User: The target is small nuclear ribonucleoprotein E from Penicillium: MAGRKTLLAPIHCIFGFLQKRIPVSVWLYEQLAFRIEGTIRGFDEFMNLVIENAVEVRLATKTEEEKRRPLGQILLKGDNVSLIQAM

The starting design is a 76-residue minibinder: SEEEEIINLYLLLLNGFLSLKKAGVSFKKAEEIIDKAAKKAEENKKEGLKELAETLKKYGAKKEDVEAFIKAVESQ

Predicted complex (target, then binder):
Amino acid sequence: MAGRKTLLAPIHCIFGFLQKRIPVSVWLYEQLAFRIEGTIRGFDEFMNLVIENAVEVRLATKTEEEKRRPLGQILLKGDNVSLIQAM
Amino acid sequence: SEEEEIINLYLLLLNGFLSLKKAGVSFKKAEEIIDKAAKKAEENKKEGLKELAETLKKYGAKKEDVEAFIKAVESQ
């Protein structure tokens, strides 16, 4: 088999390393009230993110405490994602 | 730990990639930019990532995305 010996850092390799390894918090544009927590399952060339074991985390307000709602596996449109952080 | 630092680096590279795509950079071009930044970051993490921040500005990434990226790099 012809081997490839290049150090590869294409985005797919980076994503594969992160996949199923760590929980992340995903911040969404125009959604200041909640974030999505979960693990990155994959993404495609259109920047759709598949988040496994996703949880909607509704942030606390003056009148309500933080609420967590499990979502299972969800798809997020990358255009709506402002930041992805390690938890 | 070493694993935690690698994970954080890759998340920063992913955030950079998203910022480029949102700025209208093609998938292939954004991939090339991030690949180059990753190679530089392997030699000198902060220098490579700060250079990527400048590249994000160059390609028209949103000001708020660049600022969030820089803040994340500096908190390393």

Where do they meet?

Model: Binder helix 1 lies across a largely hydrophobic surface that includes target I11, I14, F17, L18, M47 and I84. Helix 2 reaches target F43 and E45, while helix 4 hydrogen-bonds to target Y29. All structures and binding effects here are computed rather than measured. Each mutant is compared with the baseline, the best design so far.

User: Binder I6, in helix 1, rests against target F17. Would you class I6L as affinity-enhancing, affinity-reducing or neutral?

Model: Neutral, as predicted, so I6 stays. Leucine keeps the same contact, suggesting that either shape suits this spot.

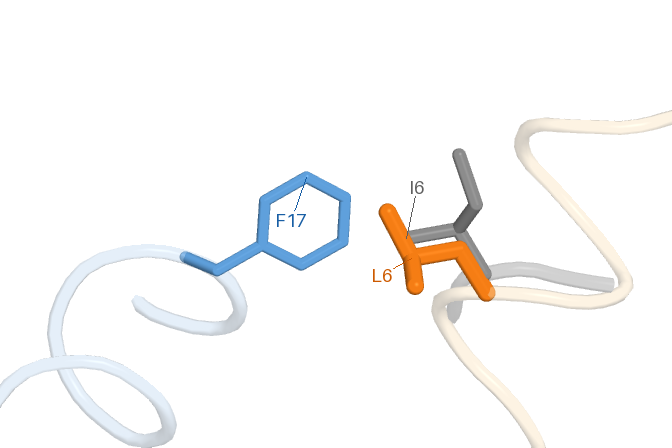
I6L beside target F17, with the old side chain gray, the new one orange and the target's residues blue. Here and below, any dashes link polar atoms that lie close in one sampled model; the discussion ignores those that don't recur across predictions.

User: Binder L11, in helix 1, touches target L18, I22 and A86. Is L11I going to bind worse?

Model: No, it is predicted to bind better, and it becomes the baseline. Isoleucine keeps target L18 and trades I22 and A86 for I84. Branching nearer the backbone may fit this hydrophobic patch more closely.

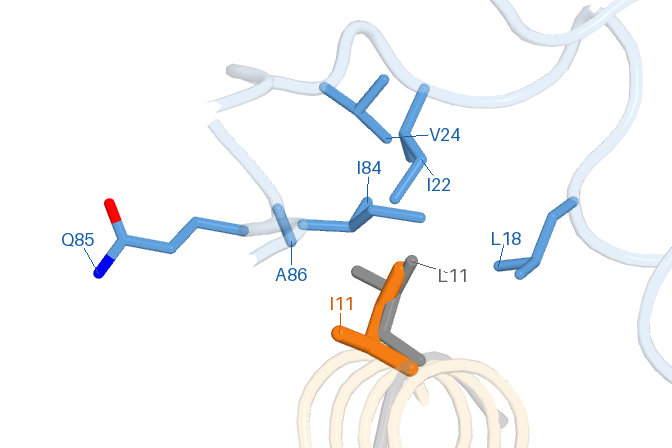
L11I with target L18, I22, I84 and A86.

User: Binder I34, in helix 2, only grazes target I14. What does I34V do to complex formation?

Model: It is predicted to leave it essentially unaffected, and I34 stays. Valine makes no lasting target contact, so that light touch probably contributes little.

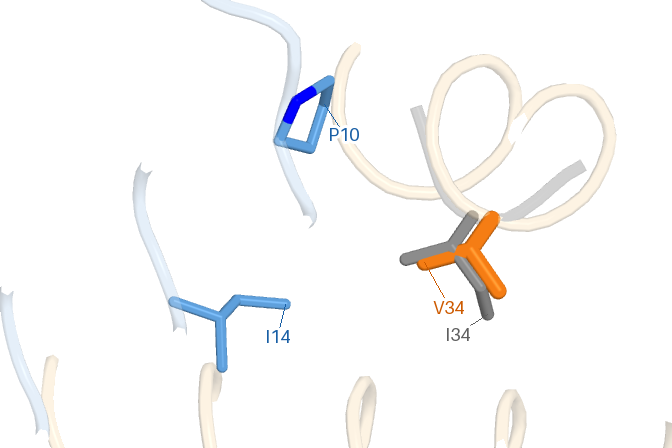
I34V near target P10 and I14.

User: In helix 1, binder I6 meets target F17, and binder L18 meets target M47, G78 and V81. Does I6W/L18P gain or lose affinity?

Model: It loses a great deal of predicted affinity and is dropped. The binder cannot be placed reliably. Proline lacks the amide hydrogen a helix needs and may distort the main binding helix, though the bulky tryptophan could also contribute.

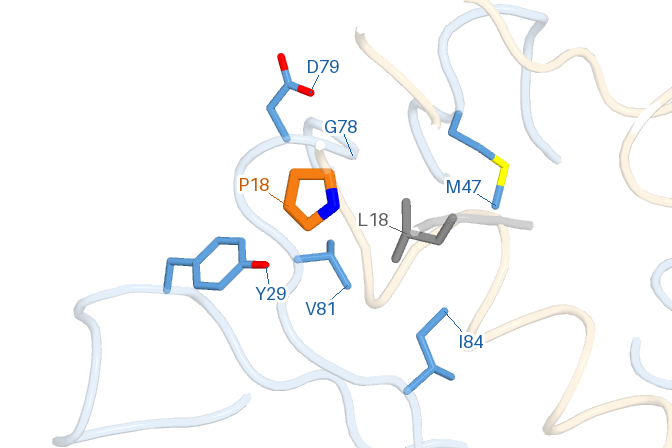
L18P laid onto the earlier design's pose, with target M47, G78 and V81.

User: Binder F17, in helix 1, contacts target I11 and M47, while binder A68, in helix 4, has no regular partner. How would you classify F17M/A68I?

Model: Affinity-enhancing in the prediction, and both changes enter the baseline. M17 keeps the same partners, and I68 reaches target L83. Binder K21 also gains contact with target F46 and a salt bridge to D79. Flexible methionine may settle more easily, and isoleucine may add hydrophobic burial, but their effects cannot be separated.

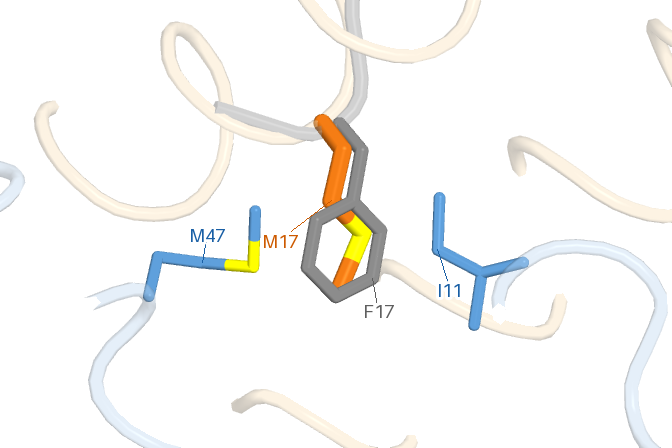
F17M with target I11 and M47.

User: In helix 1, binder N15 touches target I84 and hydrogen-bonds to its backbone. Binder K21 has its contacts with target F46, M47 and D79. Will N15K/K21Y bind worse?

Model: Yes, far worse by prediction, so the baseline stands. No dependable binding arrangement emerges. Lysine may fail to replace asparagine's backbone hydrogen bond, or tyrosine may crowd its neighbours; either could be responsible.

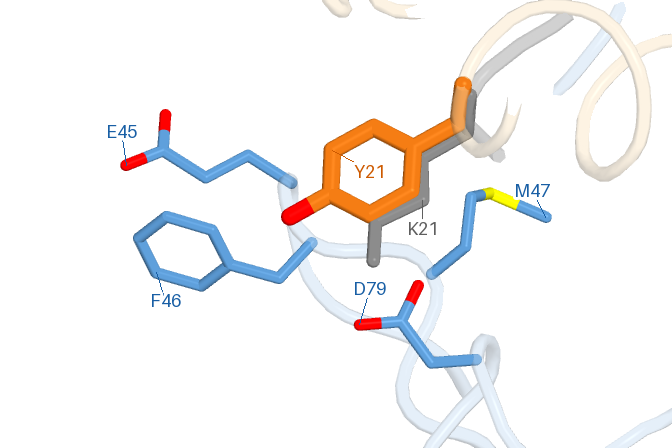
K21Y laid onto the earlier design's pose, with target F46, M47 and D79.

User: Binder K62, in a loop, just brushes target Y29. What is the forecast for complex formation with K62Y?

Model: It is predicted to be strongly disfavoured, and K62 stays. Tyrosine finds no stable target partner, while binder E31 picks up target P10. These small differences do not explain so large a loss.

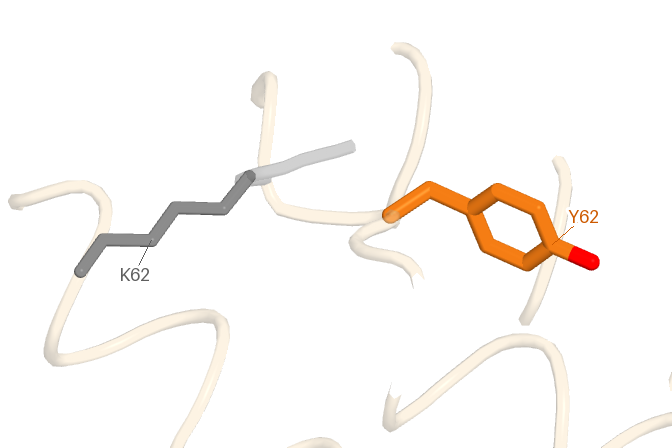
K62Y, with the old binder laid onto the new pose and no target residue near enough to draw.

User: Binder E42, in helix 2, makes no sustained target contact. Does E42K gain or lose affinity?

Model: Neither; predicted affinity is conserved, and the change is not kept. Lysine only skims target A9, probably too peripheral a contact for the charge reversal to matter.

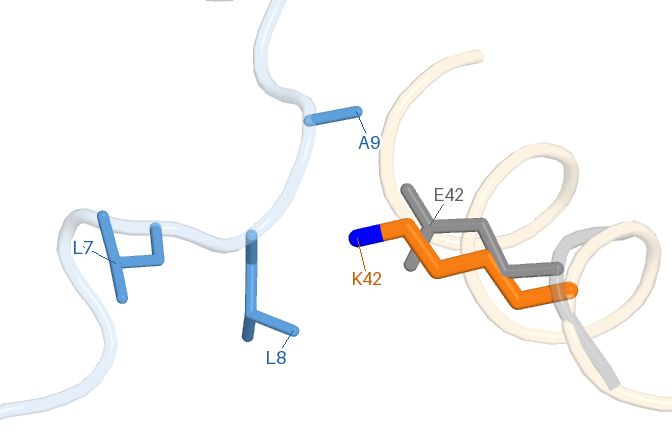
E42K near target L7, L8 and A9.

User: Binder E31, also in helix 2, leans on target I11. Is E31N enhancing, reducing or neutral?

Model: The prediction is neutral, so E31 remains. Asparagine retains target I11 and adds A9, suggesting that this contact needs no negative charge.

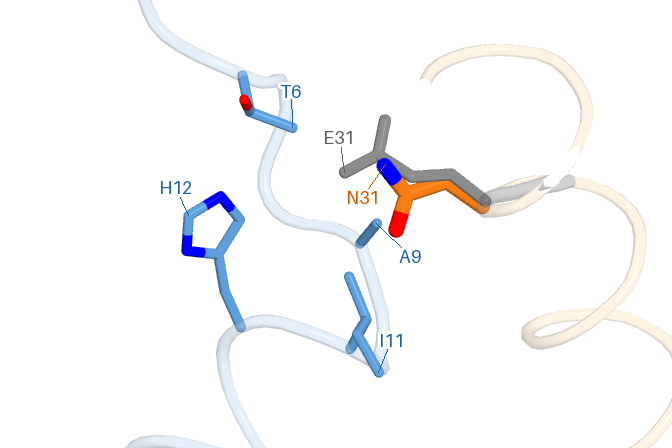
E31N with target A9 and I11.

User: In helix 1, binder L14 contacts target F15 and I84, and binder L18 now contacts target M47 and I84. Does L14Y/L18I bind worse?

Model: Yes, it is expected to bind much worse and is set aside. Its position on the target is too uncertain to read contacts from. Both leucines face the hydrophobic centre of the site, where a larger ring or different branching may not fit. Neither change can be blamed individually.

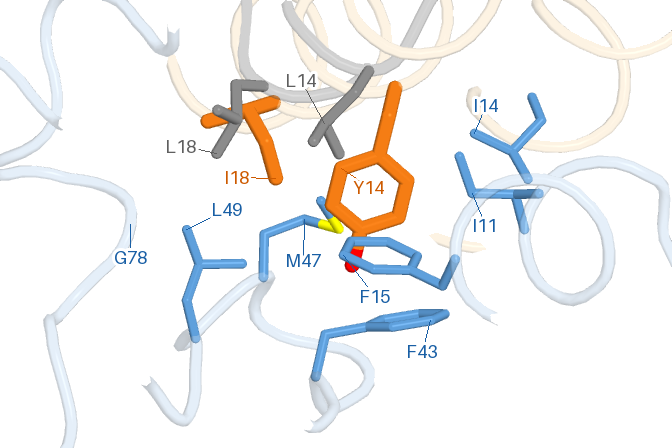
L14Y/L18I laid onto the earlier design's pose, with target I14, F15, M47 and G78.

User: Binder K21 lies against target F46 and M47 and forms a salt bridge with D79. How does K21V affect complex formation?

Model: Complex formation is predicted to be favoured, and this becomes the baseline. Valine keeps target F46 and M47 without the salt bridge. Elsewhere, binder Y10 leaves target L18, and binder K22 no longer rests against target Y29. A compact nonpolar side chain probably suits this spot better than lysine, whose charge is costly to shield from water.

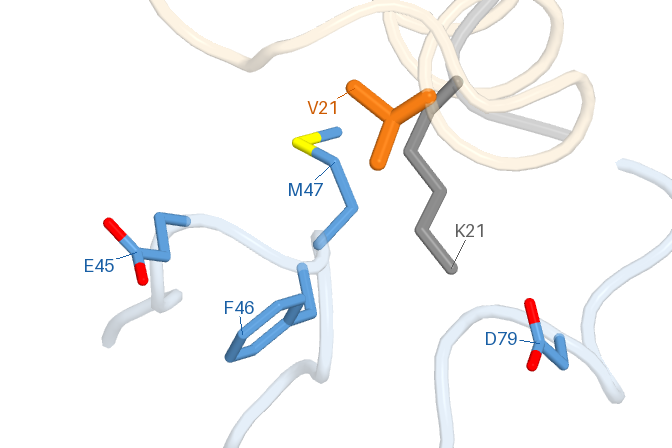
K21V with target F46, M47 and D79.

User: Binder E42 still has no regular target partner. On this baseline, does E42K gain or lose affinity?

Model: Neither; computed affinity again holds, and E42 stays. Lysine makes no persistent contact either, consistent with a position outside the interface.

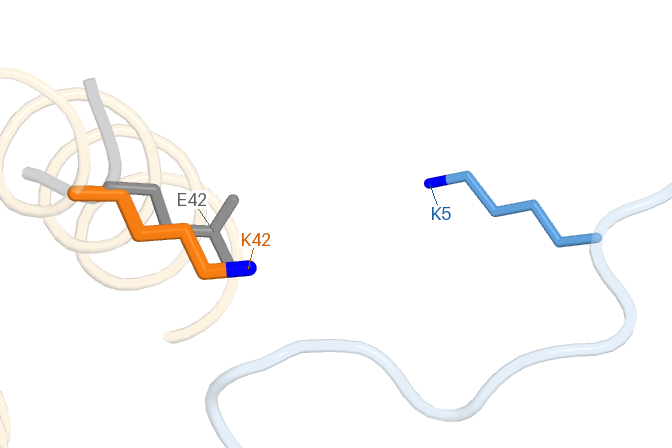
E42K near target K5.

User: Binder I6 now only grazes target F17, while binder F27, in helix 2, sits against target F43 and E45. How would you classify I6F/F27N?

Model: Strongly affinity-reducing, by prediction, and it is discarded. The binder shifts, with F6 meeting target R4 and L7 and binder K39 meeting target L8. N27 touches target E45 and hydrogen-bonds to its backbone, but loses F43. Removing that aromatic pairing may loosen helix 2, or the new ring at position 6 may favour the displaced arrangement.

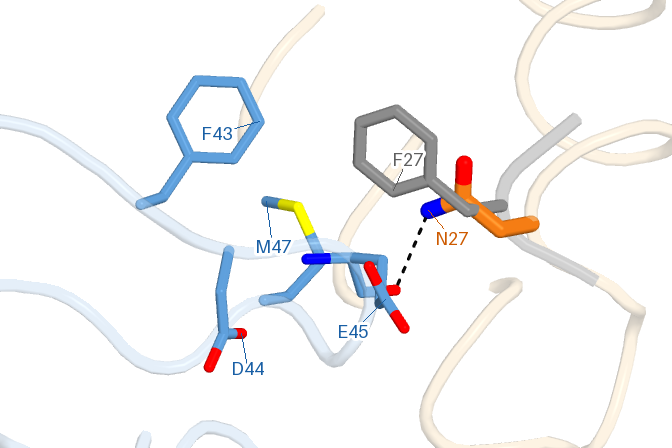
F27N with target F43, D44, E45 and M47.

User: Binder Y10, in helix 1, covers target I14 and F17, and binder K62 now rests on target Y29. Is Y10S/K62G going to bind worse?

Model: Yes, predicted binding is far worse, so neither change is kept. The binder moves, serine scarcely reaches target I14 and F17, and glycine loses Y29. Serine likely leaves hydrophobic surface uncovered, but K62Y already shows that changing position 62 alone can be costly.

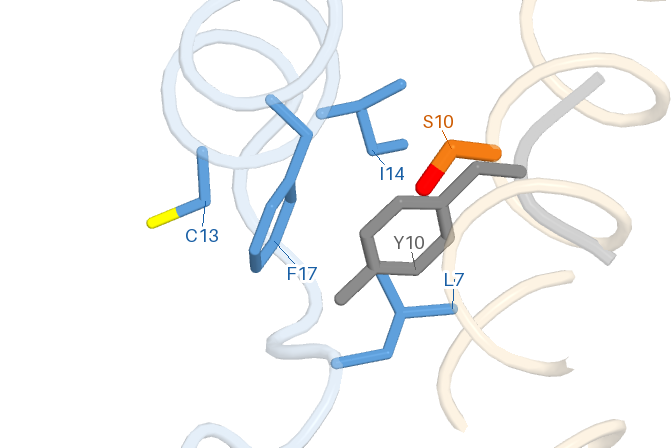
Y10S with target I14 and F17.

User: Binder I11 now contacts target L18, I84 and A86. What happens to complex formation with I11V?

Model: It is predicted to be about the same, and I11 stays. Valine keeps target L18 and A86 but loses I84, while binder Y10 regains target L18. Valine and isoleucine both branch next to the backbone, so that shape may explain the earlier gain over leucine better than the I84 contact does.

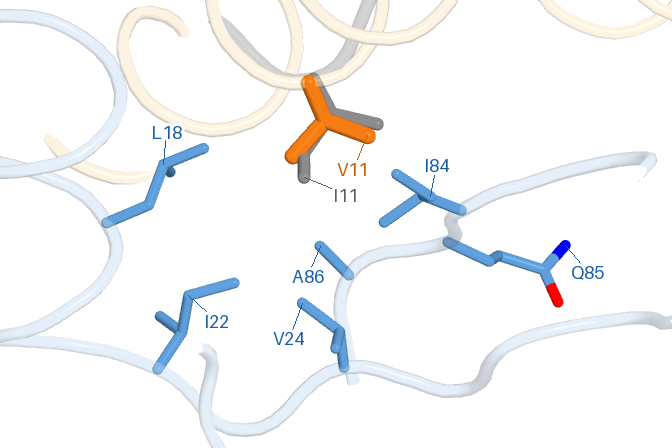
I11V with target L18, I84 and A86.

User: Binder I70, in helix 4, has no lasting target contact. Does I70L gain or lose affinity?

Model: Neither; modelled affinity is conserved, and I70 stays. Leucine also remains off the interface. A salt bridge appears between binder E3 and target R21, without evident benefit.

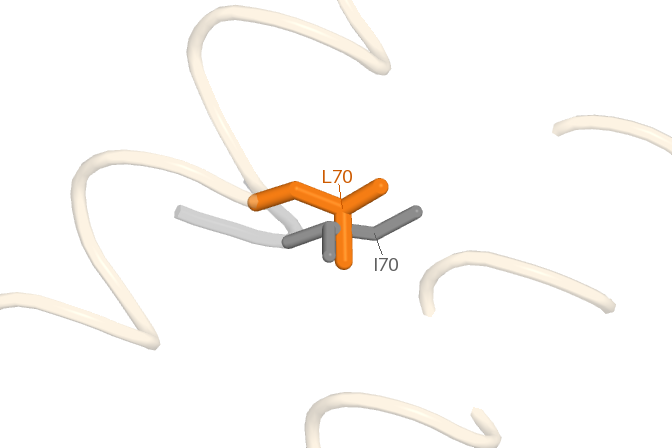
I70L, with no target residue near enough to draw.

User: Which design is best overall?

Model: The one carrying L11I/F17M/K21V/A68I. It is predicted to bind far better than the start, with a confidently modelled interface.

Its sequence is: SEEEEIINLYILLLNGMLSLVKAGVSFKKAEEIIDKAAKKAEENKKEGLKELAETLKKYGAKKEDVEIFIKAVESQ

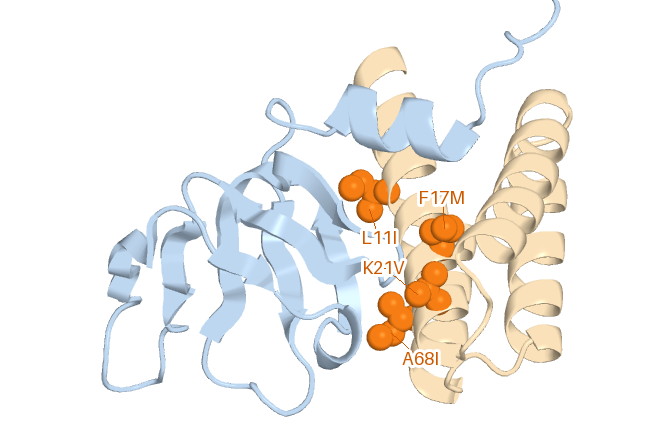
The final complex, with the target pale blue, the binder pale orange and the side chains that differ from the start as orange spheres.

User: What does this target want from a binder?

Model: The predictions favour a hydrophobic face on binder helix 1. That means isoleucine or valine at 11 against target L18 and A86, and valine at 21 against target F46 and M47. Binder Y10 covers target I14 and F17, while leucines at 14 and 18 meet the surface around target F15, M47 and I84. Binder M17 against target I11 and M47 and binder I68 against target L83 are favoured as a pair.

Around that face, the best model retains binder F27 against target F43 and K62 against target Y29. Binder N15 and K22 hydrogen-bond to the backbone of target I84 and V81, and binder K22 and D65 to target Y29. The changes tried at binder 31, 34, 42 and 70 make little predicted difference.

The predictions argue against tyrosine at binder 62. With less certainty, because the changes come in pairs, they also argue against proline within helix 1, reshaping its central leucines, replacing N15, putting large rings at 6 or 21, and swapping Y10 or F27 for small polar residues.